The target is the flagellar protein FliT from an unclassified Rheinheimera, possibly a single domain of it: MLADQQQLQQQICQFEALLAAEQYDEACKACVEIQQHLMLFQRQGNTADVADDIRALKSFFDVKIEELKKKLHQIQITVASLDQFRSNKVSEAYQKNIF

The starting binder is an antibody Fv with heavy and light variable domains: VH: EVQLQQSGPELVQPGASVKISCKTSGYIFILFRMHWVKQSHGKSLEWIGGIFPLSGKTSYKQSFKDKATLTVDKSSSTAYMELNSLTSEDSAVYYCATYNFQYWGQGTLVTVSA VL: DILLTQSPAILSVSPGERVSFSCRASQSVDIYLHWFQQRINGSPRLLIEYTSNLKSGIPSRFSGSGSGTDFTLTINSVESEDIADYYCQQSGESPRTFGSGTKLEIK

Structure prediction before any mutation:
């Protein structure tokens, strides 16, 4: 394990901060980057338990990515609904103020 | 800052069991294998085994497979080692260590007296 | 299991001298050799990982070298705070093993 362990922990802290700030698109990108970093560790690993540990971590982040995709999808549905309401209110205001 | 706080010293009789705790803070517990190390008085360090908190998977040095049991509690970020069927040869200081041995607990003295 | 033999068992030197600790493995461990310091009543402290990578916060007077079966820890100019036991550890094969240790004494 090289200096990359500290960098990996920093990446995960950033991921957690993005979740807390509800920046889910950026959190998903952070998960993908963490998984790519774990692939490099796996190729540098020399023992069977290191490989197993990295595999478990990759599976953990696979689940997190799927959870975030579902969350983003729900947000997109909500935003589309709000945009429809805003568009209708602008159209209504315009019609009332034609003169 | 990272801290590994081990439970206090144990004085026990032969044949008893002891469970040592290692409570952690300041790093992400599930990301790093927790290792346990034995140091008998005046002797070198001996690796006992390790556990990966995320998966619960363990590995043991063969001589410790029937002596030690490693567990974790993810909700409290605490690792445990149970030593069974204690003899005077088990009298030692026991350490937990993580982050690829960057961080160590303060040690737990186990004394087995006849 | 890989046996790590450290020599000598005791080093006695004067302040300011250069000192070297030897660790020999019973078979190749490639670069997977690490060095620890343990002061009296203290926990081990990781000094160097992967043969030569000095850990953050460790004084630059410490260095490591070697490969395969022969490894050396060097203190460029010994200070009184360096009084301790020094251990090598290999992670090239399971189980991880430690050397027998070398005690550093300062005259």
């Amino acid at each position: 394990m090289l200096a990359d362990q500290q960098q990996l922990q920093q990446q995960i802290c950033q991921f957690e901060a993005l979740l807390a700030a509800e920046q889910y698109d950026e959190a998903c990108k952070a998960c993908v980057e963490i998984q790519q970093h774990l692939m490099l560790f796996q190729r540098q690993g020399n023992t069977a338990d290191v490989a197993d540990d990295i595999r478990a971590l990759k599976s953990f982040f696979d689940v997190k990515i799927e959870e975030l995709k579902k969350k983003l999808h729900q947000i997109q549905i909500t935003v589309a609904s709000l945009d429809q309401f805003r568009s209708n209110k602008v159209s209504e205001a315009y019609q009332k103020n034609i003169f | 800052e990272v801290q590994l706080q081990q439970s206090g010293p144990e004085l026990v009789q032969p044949g008893a069991s002891v469970k040592i705790s290692c409570k952690t803070s300041g790093y992400i517990f599930i990301l790093f294998r927790m290792h346990w190390v034995k140091q008998s008085h005046g002797k070198s360090l001996e690796w006992i085994g390790g556990i990966f908190p995320l998966s619960g998977k363990t590995s043991y040095k063969q001589s410790f497979k029937d002596k030690a049991t490693l567990t974790v509690d993810k909700s409290s970020s605490t690792a445990y080692m149970e030593l069974n069927s204690l003899t005077s040869e088990d009298s030692a200081v026991y350490y937990c260590a993580t982050y690829n041995f960057q961080y160590w607990g303060q040690g737990t003295l186990v004394t087995v007296s006849a | 299991d890989i046996l790590l033999t450290q020599s000598p068992a005791i080093l006695s030197v004067s302040p300011g001298e250069r000192v070297s600790f030897s660790c020999r493995a019973s078979q190749s461990v490639d670069i997977y050799l690490h060095w620890f310091q343990q002061r009296i009543n203290g926990s081990p402290r990781l000094l160097i990982e992967y043969t030569s990578n000095l850990k953050s916060g460790i004084p630059s007077r410490f260095s490591g070298s070697g490969s395969g079966t022969d490894f050396t820890l060097t203190i460029n100019s010994v200070e009184s705070e360096d009084i301790a036991d020094y251990y090598c550890q290999q992670s090239g094969e399971s189980p991880r093993t430690f050397g027998s240790g070398t005690k550093l004494e300062i005259k």

The site on FliT is mostly helical. It includes a glutamine-rich stretch (Q5, Q6, Q9), a hydrophobic patch (I12, A56, L57, F60, F61) and an acidic cluster (D49, D52, D53), with L2 and N46 in loops. Numbering is sequential along each chain. Antibody residues are marked heavy or light, and all others belong to FliT.

Every structure and outcome here is a computed prediction, and no affinity has been measured. Each mutant is compared with the working design, the best one so far.

## Heavy R33K

Heavy R33, in CDR-H1, lies against D49 and forms salt bridges with D49 and D53. What follows from changing R to K at position 33?

Predicted affinity is lower. The mutant cannot be placed reliably, so its contacts are unknown. Lysine keeps the charge, which suggests that arginine's longer reach and broad guanidinium group also matter.

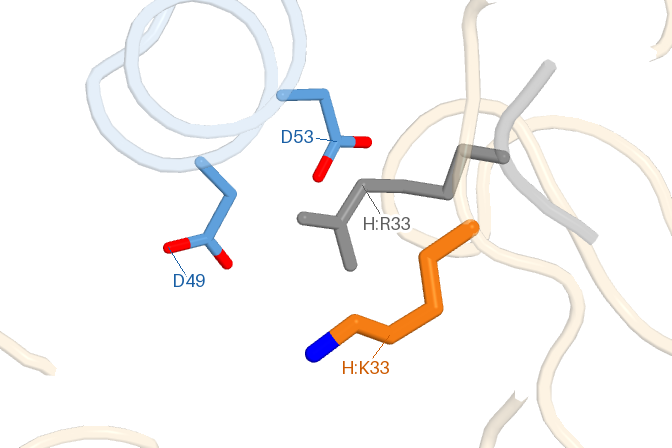
Heavy R33K near D49 and D53, with the old side chain in gray, the new one in orange and target residues in blue. In every panel, a dashed line is a polar contact in that particular model; the description keeps to bonds found in a majority of the models.

## Heavy R33V

How does V fare in place of heavy R33, the partner of D49 and D53?

Computed binding goes down sharply, and no trustworthy pose emerges. Short, nonpolar valine probably leaves both carboxylates without a partner.

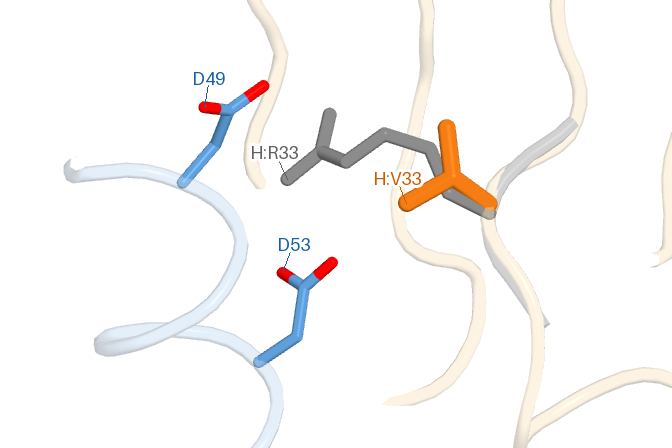
Heavy R33V, laid onto the working design's pose, with D49 and D53.

## Heavy F52S

In CDR-H2, heavy F52 rests against D53, A56 and L57. What is the effect of F to S at position 52?

It is predicted to impair binding. The pose is uncertain, but serine is likely too small and polar to cover the helix as the ring does.

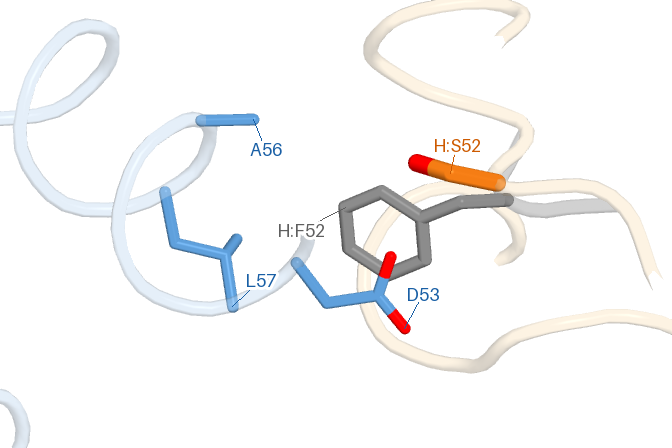
Heavy F52S with D53, A56 and L57.

## Heavy R33N

What if R to N at heavy position 33 puts an amide where arginine pairs with D49 and D53?

Predicted affinity is much lower, with no dependable pose. Asparagine can donate hydrogen bonds, but it is neutral and may be too short to reach the aspartates.

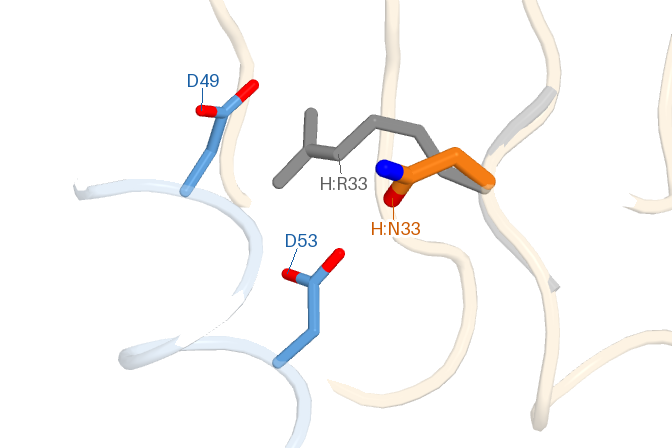
Heavy R33N, overlaid on the working design's pose, with D49 and D53.

## Heavy R33Q

Glutamine is a longer amide. How does R to Q at heavy position 33, opposite D49 and D53, compare with the working design?

It is expected to reduce affinity, though less severely than asparagine. The placement is again uncertain. Length may help somewhat, as with lysine, but neither offers arginine's combination of reach, charge and shape.

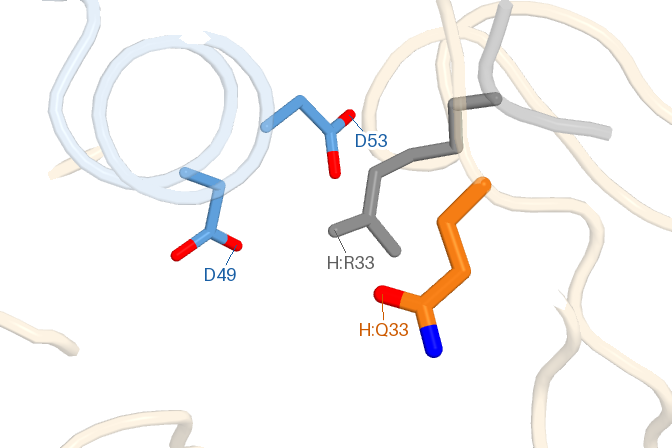
Heavy R33Q with D49 and D53.

## Heavy Y27S

Heavy Y27, in CDR-H1, only grazes Q9. What does Y to S at position 27 do?

Computed binding is about the same. The pose shifts, and serine just brushes E16. Heavy L31 gains contact with F60, while heavy I28 loses I12, heavy F32 loses Q5, and heavy R33 no longer lies snugly against D49. The tyrosine ring appears dispensable, but the working design is unchanged.

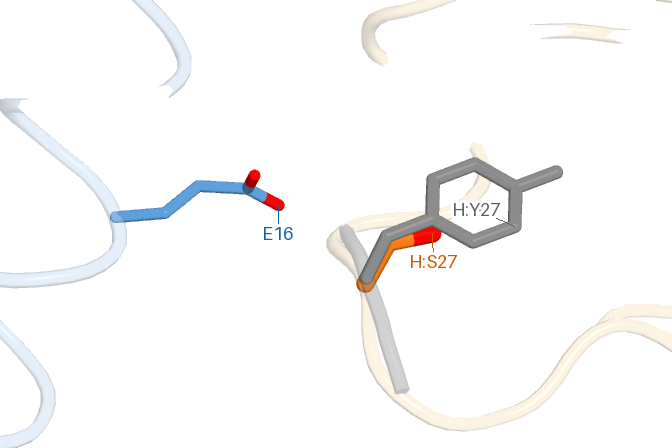
Heavy Y27S with E16, the old binder laid onto the new pose.

## Heavy L31F

Heavy L31, also in CDR-H1, sits against I12 and L57. What happens with L to F at position 31?

This substitution is expected to enhance affinity, and the mutant becomes the working design. Phenylalanine keeps I12 and L57 and also reaches F60 and F61, probably filling the hydrophobic patch more completely. That seems to outweigh losses elsewhere: the contact of heavy I30 with F60, that of light Y50 with L2, and the hydrogen bond from heavy Y99 to the Q6 backbone.

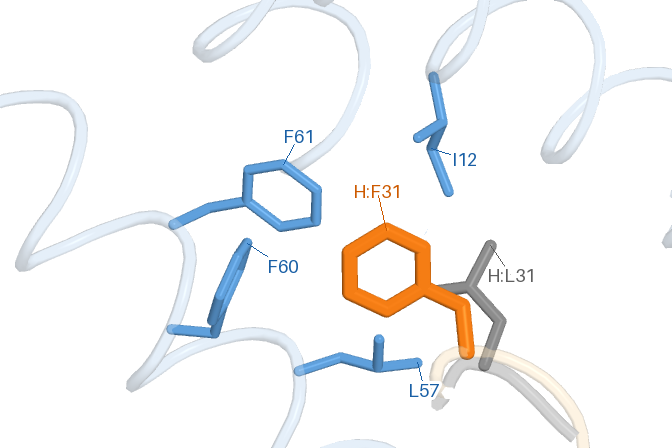
Heavy L31F with I12, L57, F60 and F61.

## Heavy R33D

Heavy R33 now touches D49 and forms a salt bridge with D53. What comes of R to D at position 33?

Computed binding goes down steeply, and the complex cannot be modelled with confidence. A short, negative side chain probably both loses the salt bridge and repels the acidic cluster.

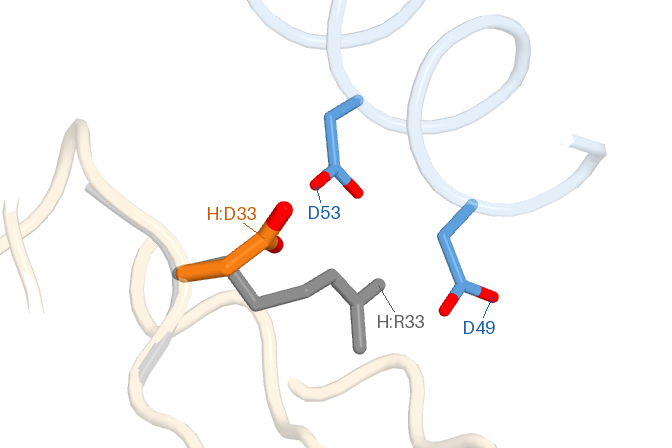
Heavy R33D, superimposed on the working design's pose, with D49 and D53.

## Light N53I

Light N53, in CDR-L2, contacts L2 near the start of FliT. How does N to I at position 53 turn out?

Predicted affinity is essentially unchanged, so asparagine stays. Although isoleucine might seem a natural partner for leucine, it makes only glancing contact with L2. This peripheral spot may contribute little.

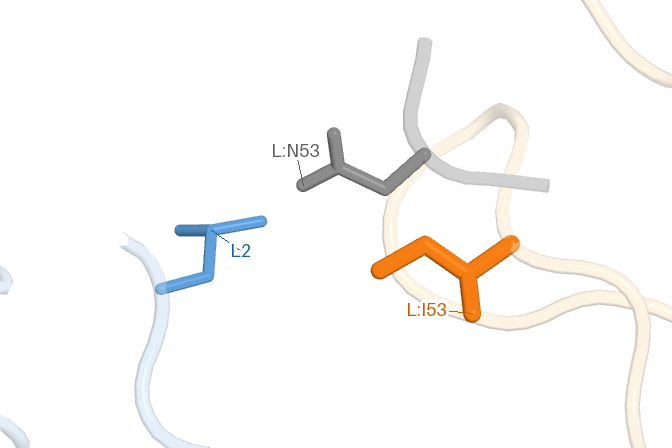
Light N53I with L2.

## Heavy I28T

Heavy I28, in CDR-H1, touches I12 and hydrogen bonds to Q9 through its own backbone. What is the result of I to T at position 28?

Predicted affinity is higher, and threonine joins heavy F31 in the working design. It preserves both interactions and adds a side-chain hydrogen bond to Q9. With a methyl and a hydroxyl, it seems well suited to a boundary between nonpolar and polar surface.

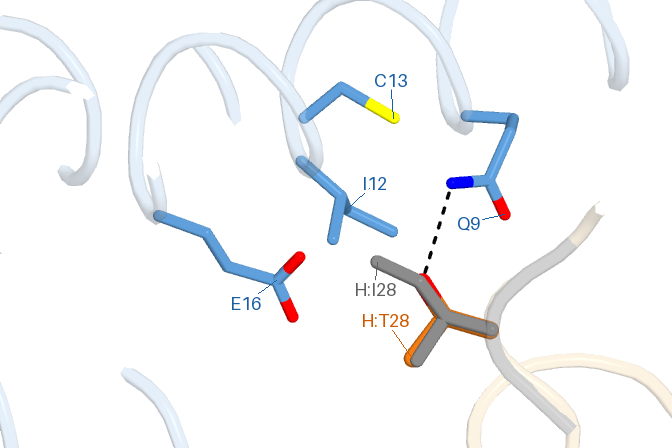
Heavy I28T with Q9, I12, C13 and E16.

## Heavy F52D

The ring of heavy F52 still covers D53, A56 and L57. What does F to D at position 52 bring?

It is predicted to impair binding severely, and no reliable pose is found. Like serine, aspartate gives up the ring's nonpolar surface. Its negative charge near D53 may add a further penalty.

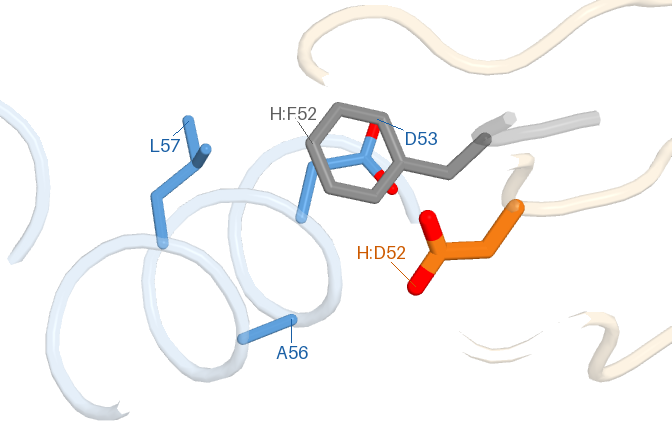
Heavy F52D with D53, A56 and L57.

## Light G92N

In CDR-L3, the backbone of light G92 hydrogen bonds to N46. What happens when G to N at position 92 adds a side chain?

Computed binding holds steady, and glycine is retained. The hydrogen bond to N46 now comes from the side chain, so one polar link apparently just replaces another.

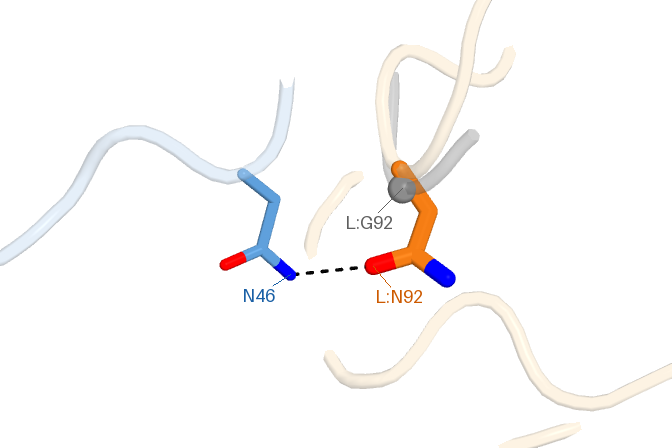
Light G92N with N46.

## Heavy L54Y

Heavy L54, in CDR-H2, nestles against A56, L57 and F60. How does L to Y at position 54 fare?

No real change in affinity is predicted, and leucine stays. Tyrosine keeps A56 and F60 but loses L57. Heavy F52 also loses A56, while heavy R33 regains its salt bridge with D49. These shifts may roughly cancel.

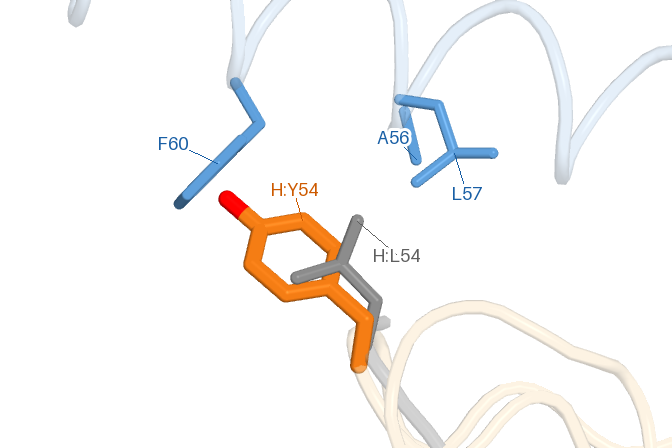
Heavy L54Y with A56, L57 and F60.

## Heavy F31Y

Heavy F31 contacts I12, L57, F60 and F61. What is the effect of adding a hydroxyl, with F to Y at position 31?

The substitution is expected to reduce affinity, so phenylalanine remains. Tyrosine keeps those contacts and adds a hydrogen bond to E16, so the contacts alone do not explain the result. One possibility is that stripping water from the hydroxyl beside this hydrophobic patch costs more than the bond returns.

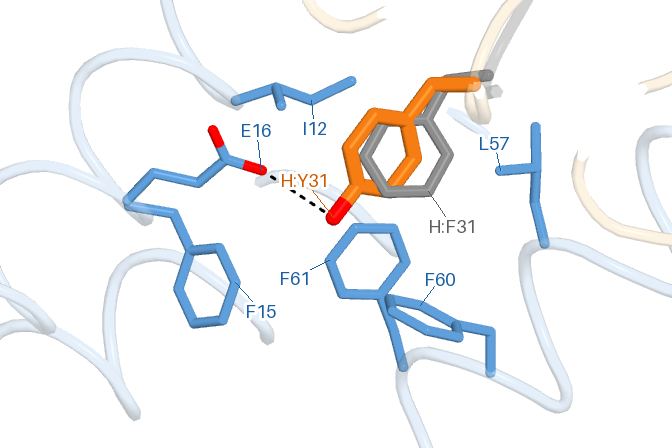
Heavy F31Y with I12, F15, E16, L57, F60 and F61.

## Light Y32W

Light Y32, in CDR-L1, touches Q44 and N46 and hydrogen bonds to the Q44 backbone. What follows from Y to W at position 32?

Predicted affinity stays about level, and tyrosine is kept. Tryptophan lies against Q44 and G45, giving up the hydrogen bond and the N46 contact. Its broader ring may make up the difference.

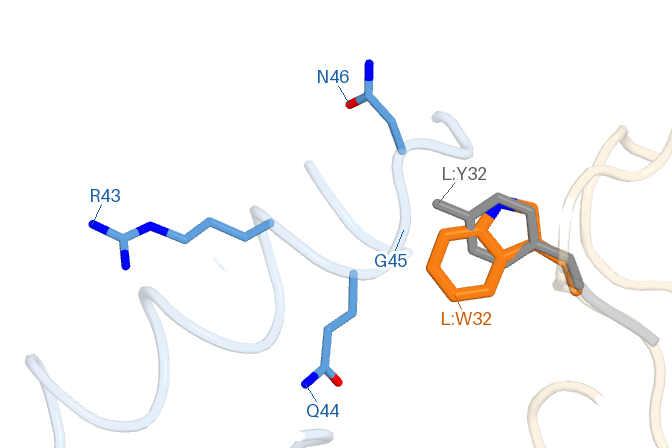
Light Y32W with R43, Q44, G45 and N46.

## Heavy Y99W

Heavy Y99, in CDR-H3, rests on Q5 and Q9. What does Y to W at position 99 do?

Computed binding goes up, and the substitution is carried forward. Tryptophan contacts Q6 as well as Q5 and Q9. Its larger flat face probably covers more of this glutamine-rich helix.

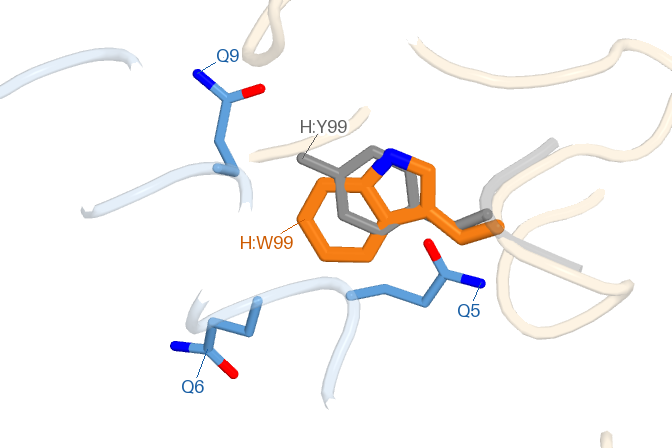
Heavy Y99W with Q5, Q6 and Q9.

## The resulting design

The best design combines L to F at position 31, I to T at position 28 and Y to W at position 99, all in the heavy chain. Its predicted affinity is much higher than that of the starting antibody, and its interface is modelled with confidence.

Its sequence is: VH: EVQLQQSGPELVQPGASVKISCKTSGYTFIFFRMHWVKQSHGKSLEWIGGIFPLSGKTSYKQSFKDKATLTVDKSSSTAYMELNSLTSEDSAVYYCATWNFQYWGQGTLVTVSA VL: DILLTQSPAILSVSPGERVSFSCRASQSVDIYLHWFQQRINGSPRLLIEYTSNLKSGIPSRFSGSGSGTDFTLTINSVESEDIADYYCQQSGESPRTFGSGTKLEIK

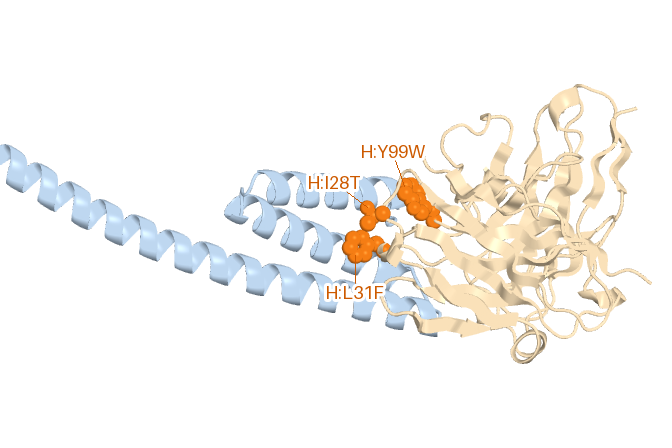
The whole final complex, with FliT in pale blue, the antibody in pale orange and the side chains that differ from the start as orange spheres.

## What FliT wants from a binder

The predictions favor an interface carried mainly by the heavy chain. At the acidic cluster they favor arginine at heavy 33, where even lysine falls short and short neutral or acidic residues fare worst. In the final model, heavy K57 also forms a salt bridge with D52 and heavy S59 hydrogen bonds to D49, though neither was varied.

Over the hydrophobic patch, phenylalanine is favored at heavy 31 and heavy 52, with leucine or tyrosine about equal at heavy 54. Along the glutamine-rich helix, the predictions prefer a small hydrogen-bonding threonine at heavy 28 and a broad tryptophan at heavy 99. Heavy 27 and light 32, 53 and 92 each tolerate the one substitution tried, without gain.

The changes to avoid, by these predictions, are replacing heavy R33, putting small polar residues at heavy 52, bringing negative charge toward D49 and D53, and adding a hydroxyl to the ring at heavy 31.